# Mutating a nanobody against demethylmenaquinone methyltransferase

Target, demethylmenaquinone methyltransferase: MTIDKSSASLMDKTYKNQRHFYDLTRKHYLFGRDHLIRNLSAPRGGTVLELGCGTGRNLIEAAKAYPSCKFFGVDISSQMLRTAEANIHKADLSHRIHLAQGDATRVDPFEKFGIETFDRVFFSYCVSMISPWEDALKNATKLLAKGGQLSLVDFGQQERLPGFFKLLLEKWLSRFHVTPRPNLQQVMSDLAQANSAKLRFLPLYRGYACYAELDSSFYTRFMEKPAHHDLLETQNESHREIRKAG

Starting binder, a nanobody: QVQLQESGGGLVQAGGSLRLSCAASGRTDGIFAIGWFRQAPGKEREFVATIFWAGPATYYTDSVKGRFTISRDNAKNTVYLQMNSLKPDDTAVYYCAAIGLDDLDPDPGDFQDYWGQGTQVTVSS

Predicted structure:
Amino acid sequence: MTIDKSSASLMDKTYKNQRHFYDLTRKHYLFGRDHLIRNLSAPRGGTVLELGCGTGRNLIEAAKAYPSCKFFGVDISSQMLRTAEANIHKADLSHRIHLAQGDATRVDPFEKFGIETFDRVFFSYCVSMISPWEDALKNATKLLAKGGQLSLVDFGQQERLPGFFKLLLEKWLSRFHVTPRPNLQQVMSDLAQANSAKLRFLPLYRGYACYAELDSSFYTRFMEKPAHHDLLETQNESHREIRKAG
Amino acid sequence: QVQLQESGGGLVQAGGSLRLSCAASGRTDGIFAIGWFRQAPGKEREFVATIFWAGPATYYTDSVKGRFTISRDNAKNTVYLQMNSLKPDDTAVYYCAAIGLDDLDPDPGDFQDYWGQGTQVTVSS
Repeated sequence: MTIDKSSASLMDKTYKNQRHFYDLTRKHYLFGRDHLIRNLSAPRGGTVLELGCGTGRNLIEAAKAYPSCKFFGVDISSQMLRTAEANIHKADLSHRIHLAQGDATRVDPFEKFGIETFDRVFFSYCVSMISPWEDALKNATKLLAKGGQLSLVDFGQQERLPGFFKLLLEKWLSRFHVTPRPNLQQVMSDLAQANSAKLRFLPLYRGYACYAELDSSFYTRFMEKPAHHDLLETQNESHREIRKAG
Repeated sequence: QVQLQESGGGLVQAGGSLRLSCAASGRTDGIFAIGWFRQAPGKEREFVATIFWAGPATYYTDSVKGRFTISRDNAKNTVYLQMNSLKPDDTAVYYCAAIGLDDLDPDPGDFQDYWGQGTQVTVSS
């Protein structure tokens, strides 16, 4: 992909803002990343993609947690990726973590990695930074392998936090072009429906963060060996479960 | 797990100034935001000003904007409230408060509220 001069300048400006934000917050303010990693539940030998991988922090932590898996990262910023490569090399994980430059809204992982789909795809604190964030989520659903899972963690809506905290947070984040997405739950719900998948959406830390998980394995599990009577068999399975519990 | 101790209160004439201090101790690396509330006799506790523990962003209630300044000294784990142009309506017990994690490795964790014991500010006519 050839990036014109305007796009390269925008990426440089975006990187400077995002790097400044990460330098200020990296230890304590991006809560829930470990919750996401623990819930990846990647299958043995599976493949995992992070969209918007930044400096590689999550990929490194996930690779330690899932030693049989291969990891892939995409970021639009070449400067972030150079930092990520250095971090991955220091962690001795270069053989298991592979990076490419790309736009999360349209990246073709076959072109970049020789892989068409992934068992796990995730975003961490980047949906709030991607202007075409709905397109990025939609593209990510197309990258899921059969029975795969899409997950994310990002800033929430502060539902259980005091109003002064919300105002303080909003003022702070706006300086860095970070926009929590108030309709994220609805967009994820629409994507789950479109992909015959089950959504789990959880506010974390009184709403400071949110976690979303779109799991397509639910339908695959219950719809395996489909026939013209699949709905009837599903209804029969539900009745058996009730009778066993009763 | 976090202890907050206010100081700097006292009696001052209208138009005067005071600086309050809030010293944080204990597990301060979990603090996310810290600030000041006040409670006048017979009134509910109200928000005054707040600051991020690790960043420069601040927010003030309207009645104190331009008169009060909140700041932080990282080396001392202390937050200050500089109160200028004080009015009799500013008379209250001033409380330092913080929002922070009760566990640095939560899954899922929750933010906890921490409060100091308060310091009296009295502004005479």

The target site included a hydrophobic helical stretch from Phe164 to Trp172, loops bearing Tyr29, Phe31, Tyr205 and Tyr208, and the positively charged Arg38, Arg160 and Arg206. The nanobody met it with its three binding loops, CDR1 to CDR3, and part of its framework. Numbering is sequential along each chain, not by an antibody scheme.

All structures and all changes in binding were computed, not measured. The starting design was the first running best.

## Trial 1: Positions 107 and 111

After mutation of aspartate 107 to glutamate and phenylalanine 111 to leucine, predicted affinity was lower. In CDR3, Asp107 had formed a salt bridge with target Arg38, while Phe111 lay against target Phe31, Leu161, Tyr205 and Tyr208. The variant could not be placed reliably. Glutamate's extra length or the loss of the aromatic ring could each have been responsible.

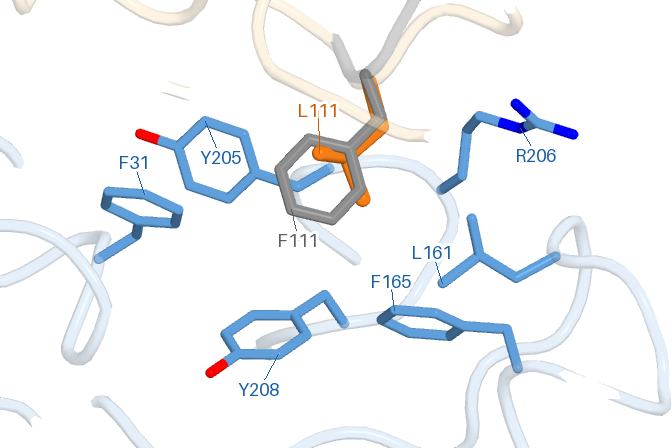
Phenylalanine 111 to leucine near target Phe31, Leu161, Tyr205 and Tyr208, with the old side chain gray, the new one orange and target residues blue. In every panel, a dashed line is a polar contact in that particular model; the text counts only contacts that most of the models share.

## Trial 2: Position 103

Changing aspartate 103 to glutamate probably left the binder holding the target about as tightly, by prediction. Neither side chain made a lasting target contact from this CDR3 position, which may explain the tolerance, although binder Ile99 lost touch with target Phe164. The mutation was not kept.

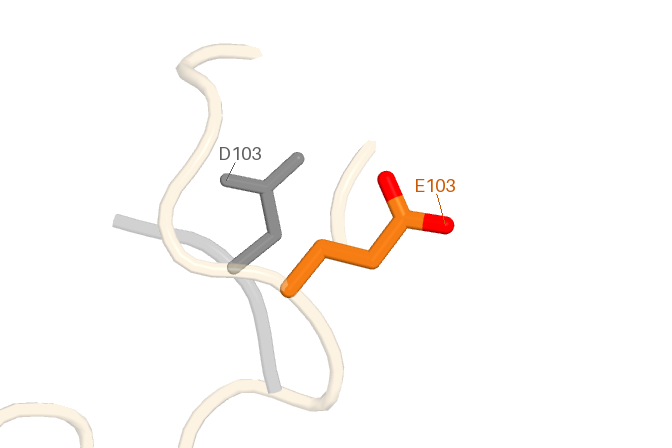
Aspartate 103 to glutamate, with no target residue near enough to draw.

## Trial 3: Positions 57 and 113

The binder bearing alanine 57 to valine and aspartate 113 to serine was predicted to engage the target less tightly than the running best. Ala57 in CDR2 had rested on target Trp172, and Asp113 in CDR3 had paired with target Arg206. No dependable pose emerged. Valine may have crowded the tryptophan, and neutral serine could not form a salt bridge.

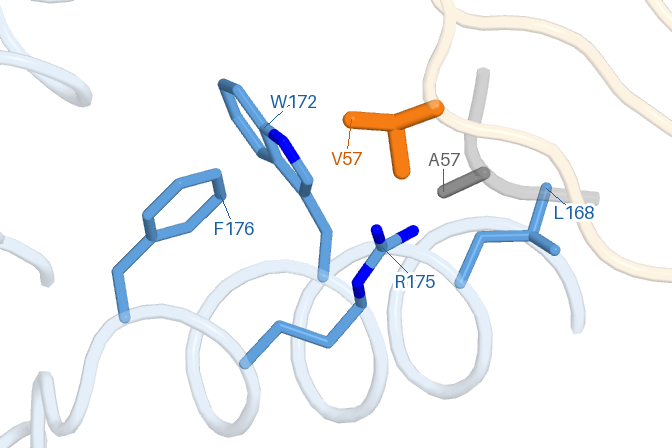
Alanine 57 to valine near target Leu168, Trp172, Arg175 and Phe176.

## Trial 4: Positions 57, 111 and 113

With alanine 57 to serine, phenylalanine 111 to leucine and aspartate 113 to alanine in place, predicted binding fell sharply. The new contacts were uncertain. The mutations made the binder's contact with target Trp172 more polar, removed a ring from the aromatic cluster and took away the charge facing target Arg206, so the costs may have accumulated.

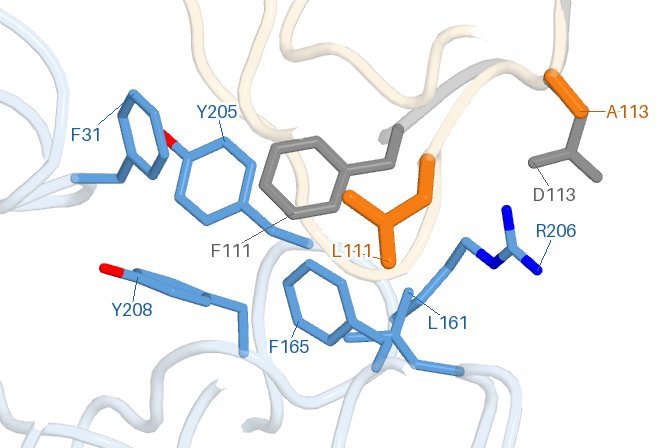
Phenylalanine 111 to leucine and aspartate 113 to alanine, overlaid on the earlier pose near target Phe31, Tyr205, Arg206 and Tyr208.

## Trial 5: Position 113

After mutation of aspartate 113 to proline, computed affinity was lower, and the binder's placement was unclear. As in the serine and alanine variants, the charge that paired with target Arg206 was gone. This suggested that the salt bridge mattered, though proline may also have strained the backbone.

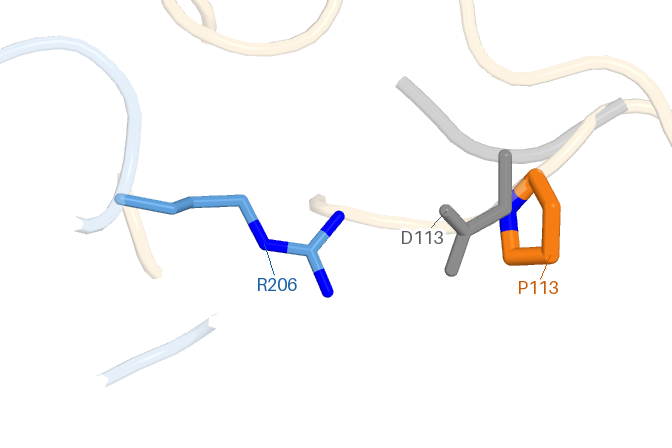
Aspartate 113 to proline, overlaid on the earlier pose beside target Arg206.

## Trial 6: Positions 56, 101 and 111

Together, proline 56 to glycine, leucine 101 to isoleucine and phenylalanine 111 to leucine probably left the binder holding less tightly, according to the prediction. Pro56 in CDR2 had only grazed target Arg175, whereas Leu101 in CDR3 shared target Phe31 and Tyr205 with binder Phe111. Without a reliable pose, a looser CDR2 and poorer CDR3 packing both remained possible explanations.

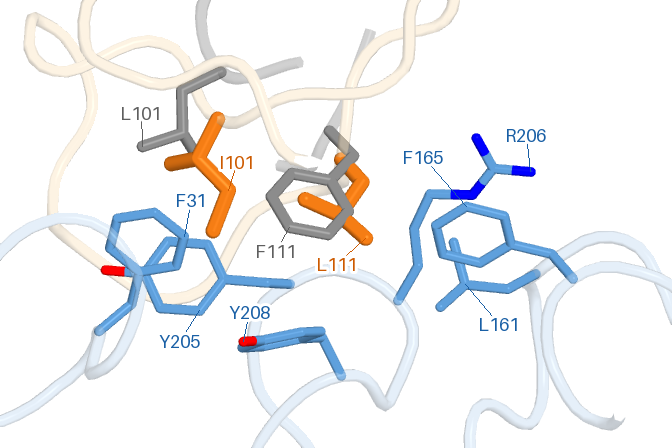
Phenylalanine 111 to leucine and leucine 101 to isoleucine near target Phe31, Leu161, Tyr205 and Tyr208.

## Trial 7: Position 32

The binder bearing phenylalanine 32 to alanine was predicted to engage the target less tightly than the running best. This CDR1 ring had nestled among target Tyr29, Phe31, Phe165 and Tyr208. The variant's pose was unresolved, but a methyl group would be unlikely to fill that aromatic hollow.

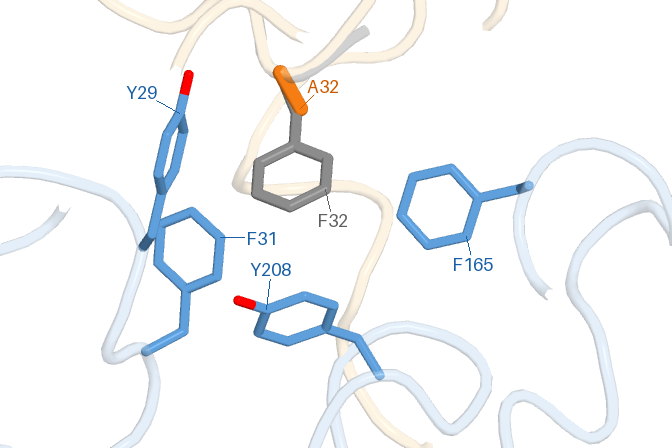
Phenylalanine 32 to alanine, overlaid on the earlier pose among target Tyr29, Phe31, Phe165 and Tyr208.

## Trial 8: Position 55

With glycine 55 to glutamate in place, predicted binding rose. Gly55 in CDR2 had made no persistent target contact. Glutamate lay against target Trp172 and formed a salt bridge with target Arg175, so the gain plausibly came from reaching unused surface. This variant became the running best.

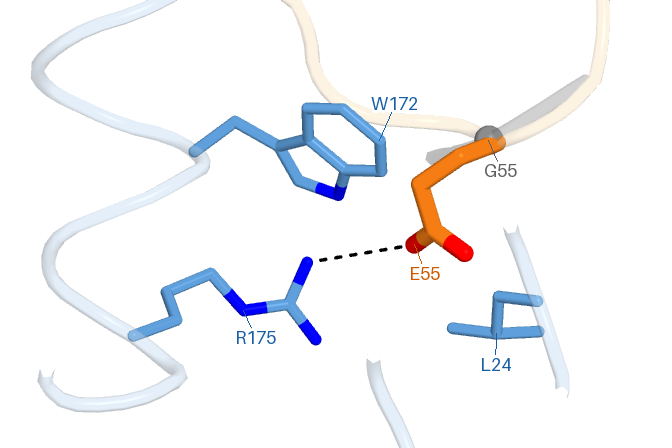
Glycine 55 to glutamate near target Leu24, Trp172 and Arg175.

## Trial 9: Position 110

After mutation of aspartate 110 to glycine, predicted affinity was much lower. Asp110 in CDR3 had formed a salt bridge with target Arg160, and had both touched target Arg206 and hydrogen-bonded to its backbone. No trustworthy pose was found. Glycine presumably removed this anchor and may also have loosened the loop.

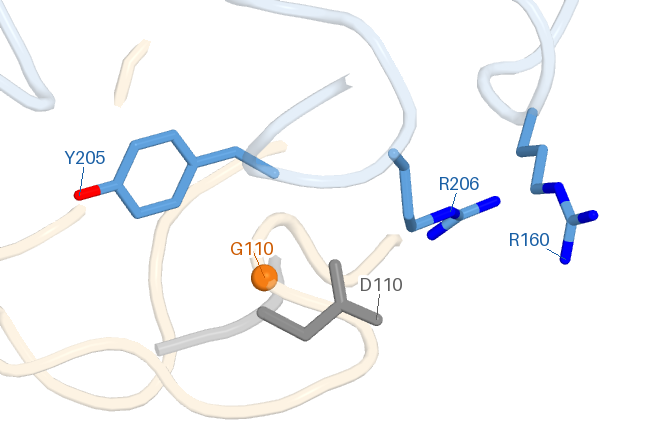
Aspartate 110 to glycine near target Arg160, Tyr205 and Arg206.

## Trial 10: Positions 107, 108 and 111

Aspartate 107 to glutamate, proline 108 to lysine and phenylalanine 111 to leucine left the binder with a far weaker predicted hold. Pro108 in CDR3 had brushed target His35 and Arg38. The other mutations repeated trial 1, and lysine added a positive charge that Arg38 might repel. The pose was too uncertain to confirm this.

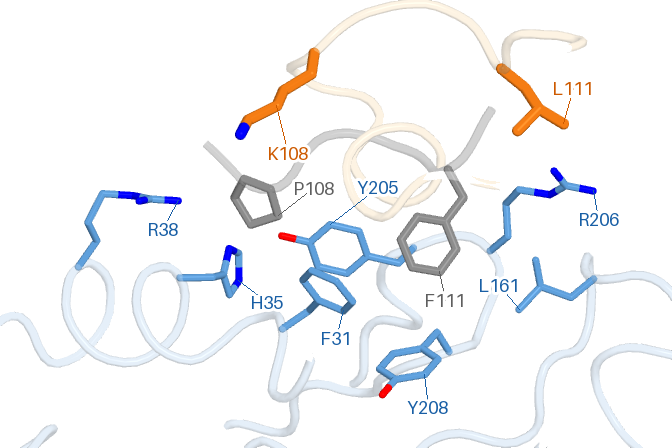
Phenylalanine 111 to leucine and proline 108 to lysine, overlaid on the earlier pose near target Phe31, His35, Arg38 and Tyr205.

## Trial 11: Positions 57, 108 and 111

The binder bearing alanine 57 to serine, proline 108 to serine and phenylalanine 111 to leucine was predicted to engage the target far less tightly than the running best. Its contacts could not be established. Serine is neutral, so repulsion could not explain both position 108 variants. Both lacked proline's rigidity and the Phe111 ring, and this one also put a hydroxyl near target Trp172.

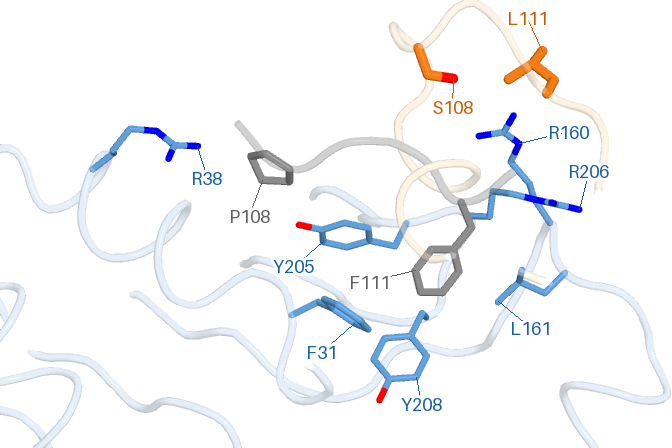
Phenylalanine 111 to leucine and proline 108 to serine, overlaid on the earlier pose near target Phe31, Arg38, Arg160 and Tyr205.

## Trial 12: Positions 52 and 101

With phenylalanine 52 to leucine and leucine 101 to valine in place, computed binding rose. In CDR2, Leu52 kept target Leu168 and Trp172 but gave up Leu169, while binder Val101 still met target Phe31 and Tyr205. Binder Asp107 gained target His35, and binder Phe111 gained target Phe165, which binder Ala33 lost. The smaller side chains may have let the loops settle differently, though the contacts did not clearly explain the gain. Both mutations entered the running best.

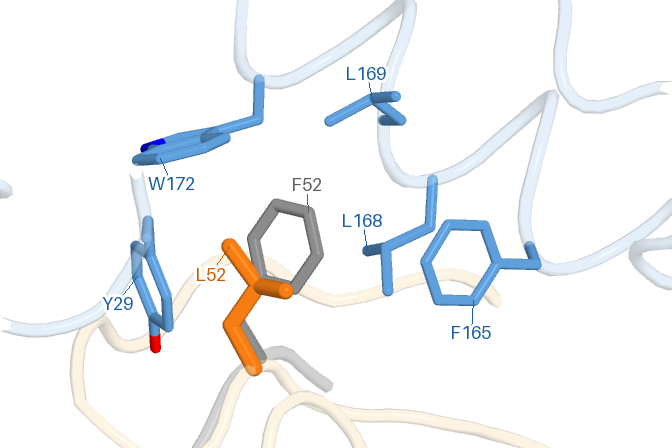
Phenylalanine 52 to leucine near target Leu168, Leu169 and Trp172.

## Trial 13: Positions 33, 54 and 112

After mutation of alanine 33 to isoleucine, alanine 54 to arginine and glutamine 112 to aspartate, predicted affinity was higher. In CDR1, Ala33 had scarcely reached target Leu168, whereas Ile33 packed against Phe164, Phe165 and Leu168. In CDR2, Arg54 kept contact with target Tyr29 and added His28, but lacked alanine's backbone hydrogen bond to Tyr29. Position 112 in CDR3 only skimmed target Arg206 before and after.

Binder Glu55 lost its salt bridge to target Arg175, so the added packing may have outweighed the lost polar contacts. No single mutation could be credited, and all three entered the running best.

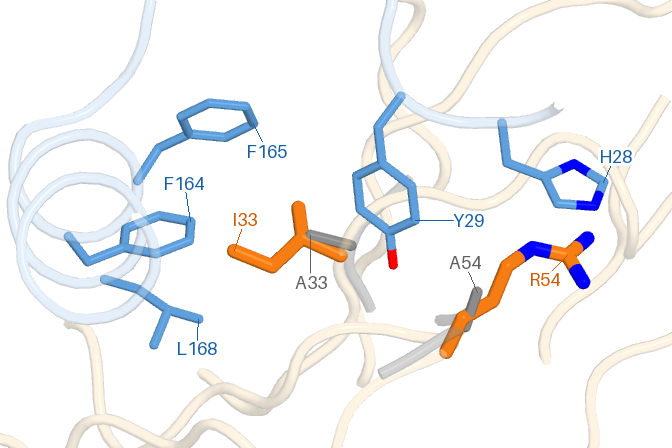
Alanine 54 to arginine and alanine 33 to isoleucine near target His28, Tyr29, Phe164, Phe165 and Leu168.

## Trial 14: Positions 99, 103 and 111

Isoleucine 99 to leucine, aspartate 103 to glutamate and phenylalanine 111 to leucine left the binder holding much less tightly in the prediction. Ile99 in CDR3 had packed against target Pro162 and Phe165, but leucine only grazed Leu161, Phe165 and Arg206. Binder Leu111 lost target Phe165 and Tyr208, and position 103 again made no lasting contact.

Binder Ile33 also lost target Phe164, and binder Thr50 lost target Leu168. New contacts from binder Arg54 to target Tyr29 (a backbone hydrogen bond) and from binder Tyr59 to target Phe164 apparently could not offset the thinner hydrophobic packing.

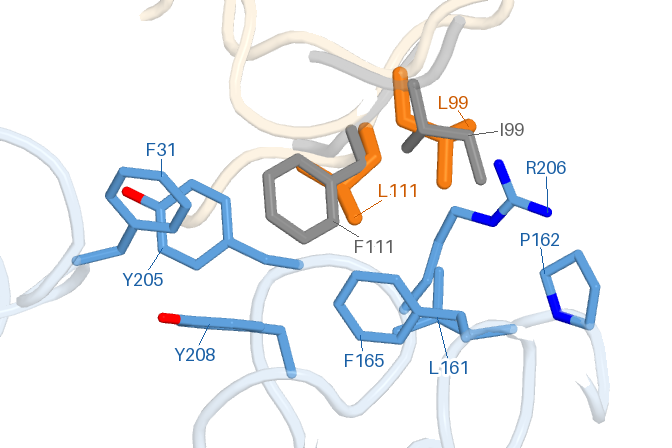
Phenylalanine 111 to leucine and isoleucine 99 to leucine near target Phe31, Pro162, Phe165 and Tyr208.

## The best design and what the target favors

The best design came from trial 13 and carried Ile33, Leu52, Arg54, Glu55, Val101 and Asp112. It had a confidently modelled interface and was predicted to bind far better than the start.

Final sequence: QVQLQESGGGLVQAGGSLRLSCAASGRTDGIFIIGWFRQAPGKEREFVATILWREPATYYTDSVKGRFTISRDNAKNTVYLQMNSLKPDDTAVYYCAAIGVDDLDPDPGDFDDYWGQGTQVTVSS

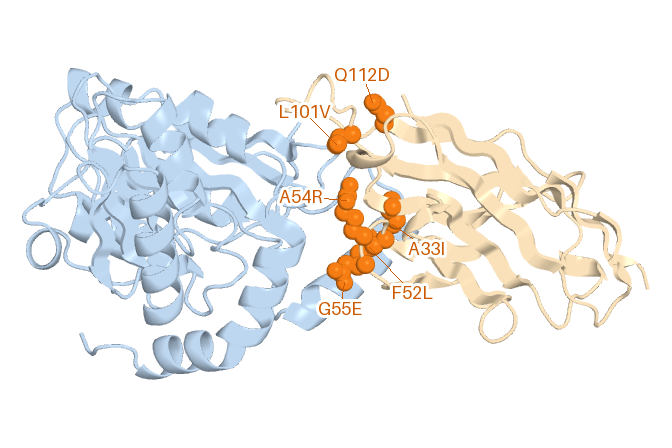
The final complex, with the target pale blue, the binder pale orange and the mutated side chains as orange spheres.

The predictions favored aromatic rings at binder positions 32 and 111, against the target cluster of Phe31, Phe165 and Tyr208. Leucine 111 was never tried alone, but every variant carrying it fared worse. The target helix was covered by binder Ile33, Leu52, Ala57, Tyr59 and Ile99, with the untested Phe37, Phe47 and Thr50 against target Phe164. Binder Val101 sufficed against target Phe31 and Tyr205, and long side chains at binder positions 54 and 55 reached target His28, Leu24 and Trp172.

The predictions also favored aspartates at binder positions 110 and 113, facing target Arg160 and Arg206, and less conclusively at 107, facing Arg38. They argued against removing those charges or truncating binder Phe32. Replacing binder Ala57, Ile99 or Pro108 also looked unfavorable, although those changes were tested only in combination.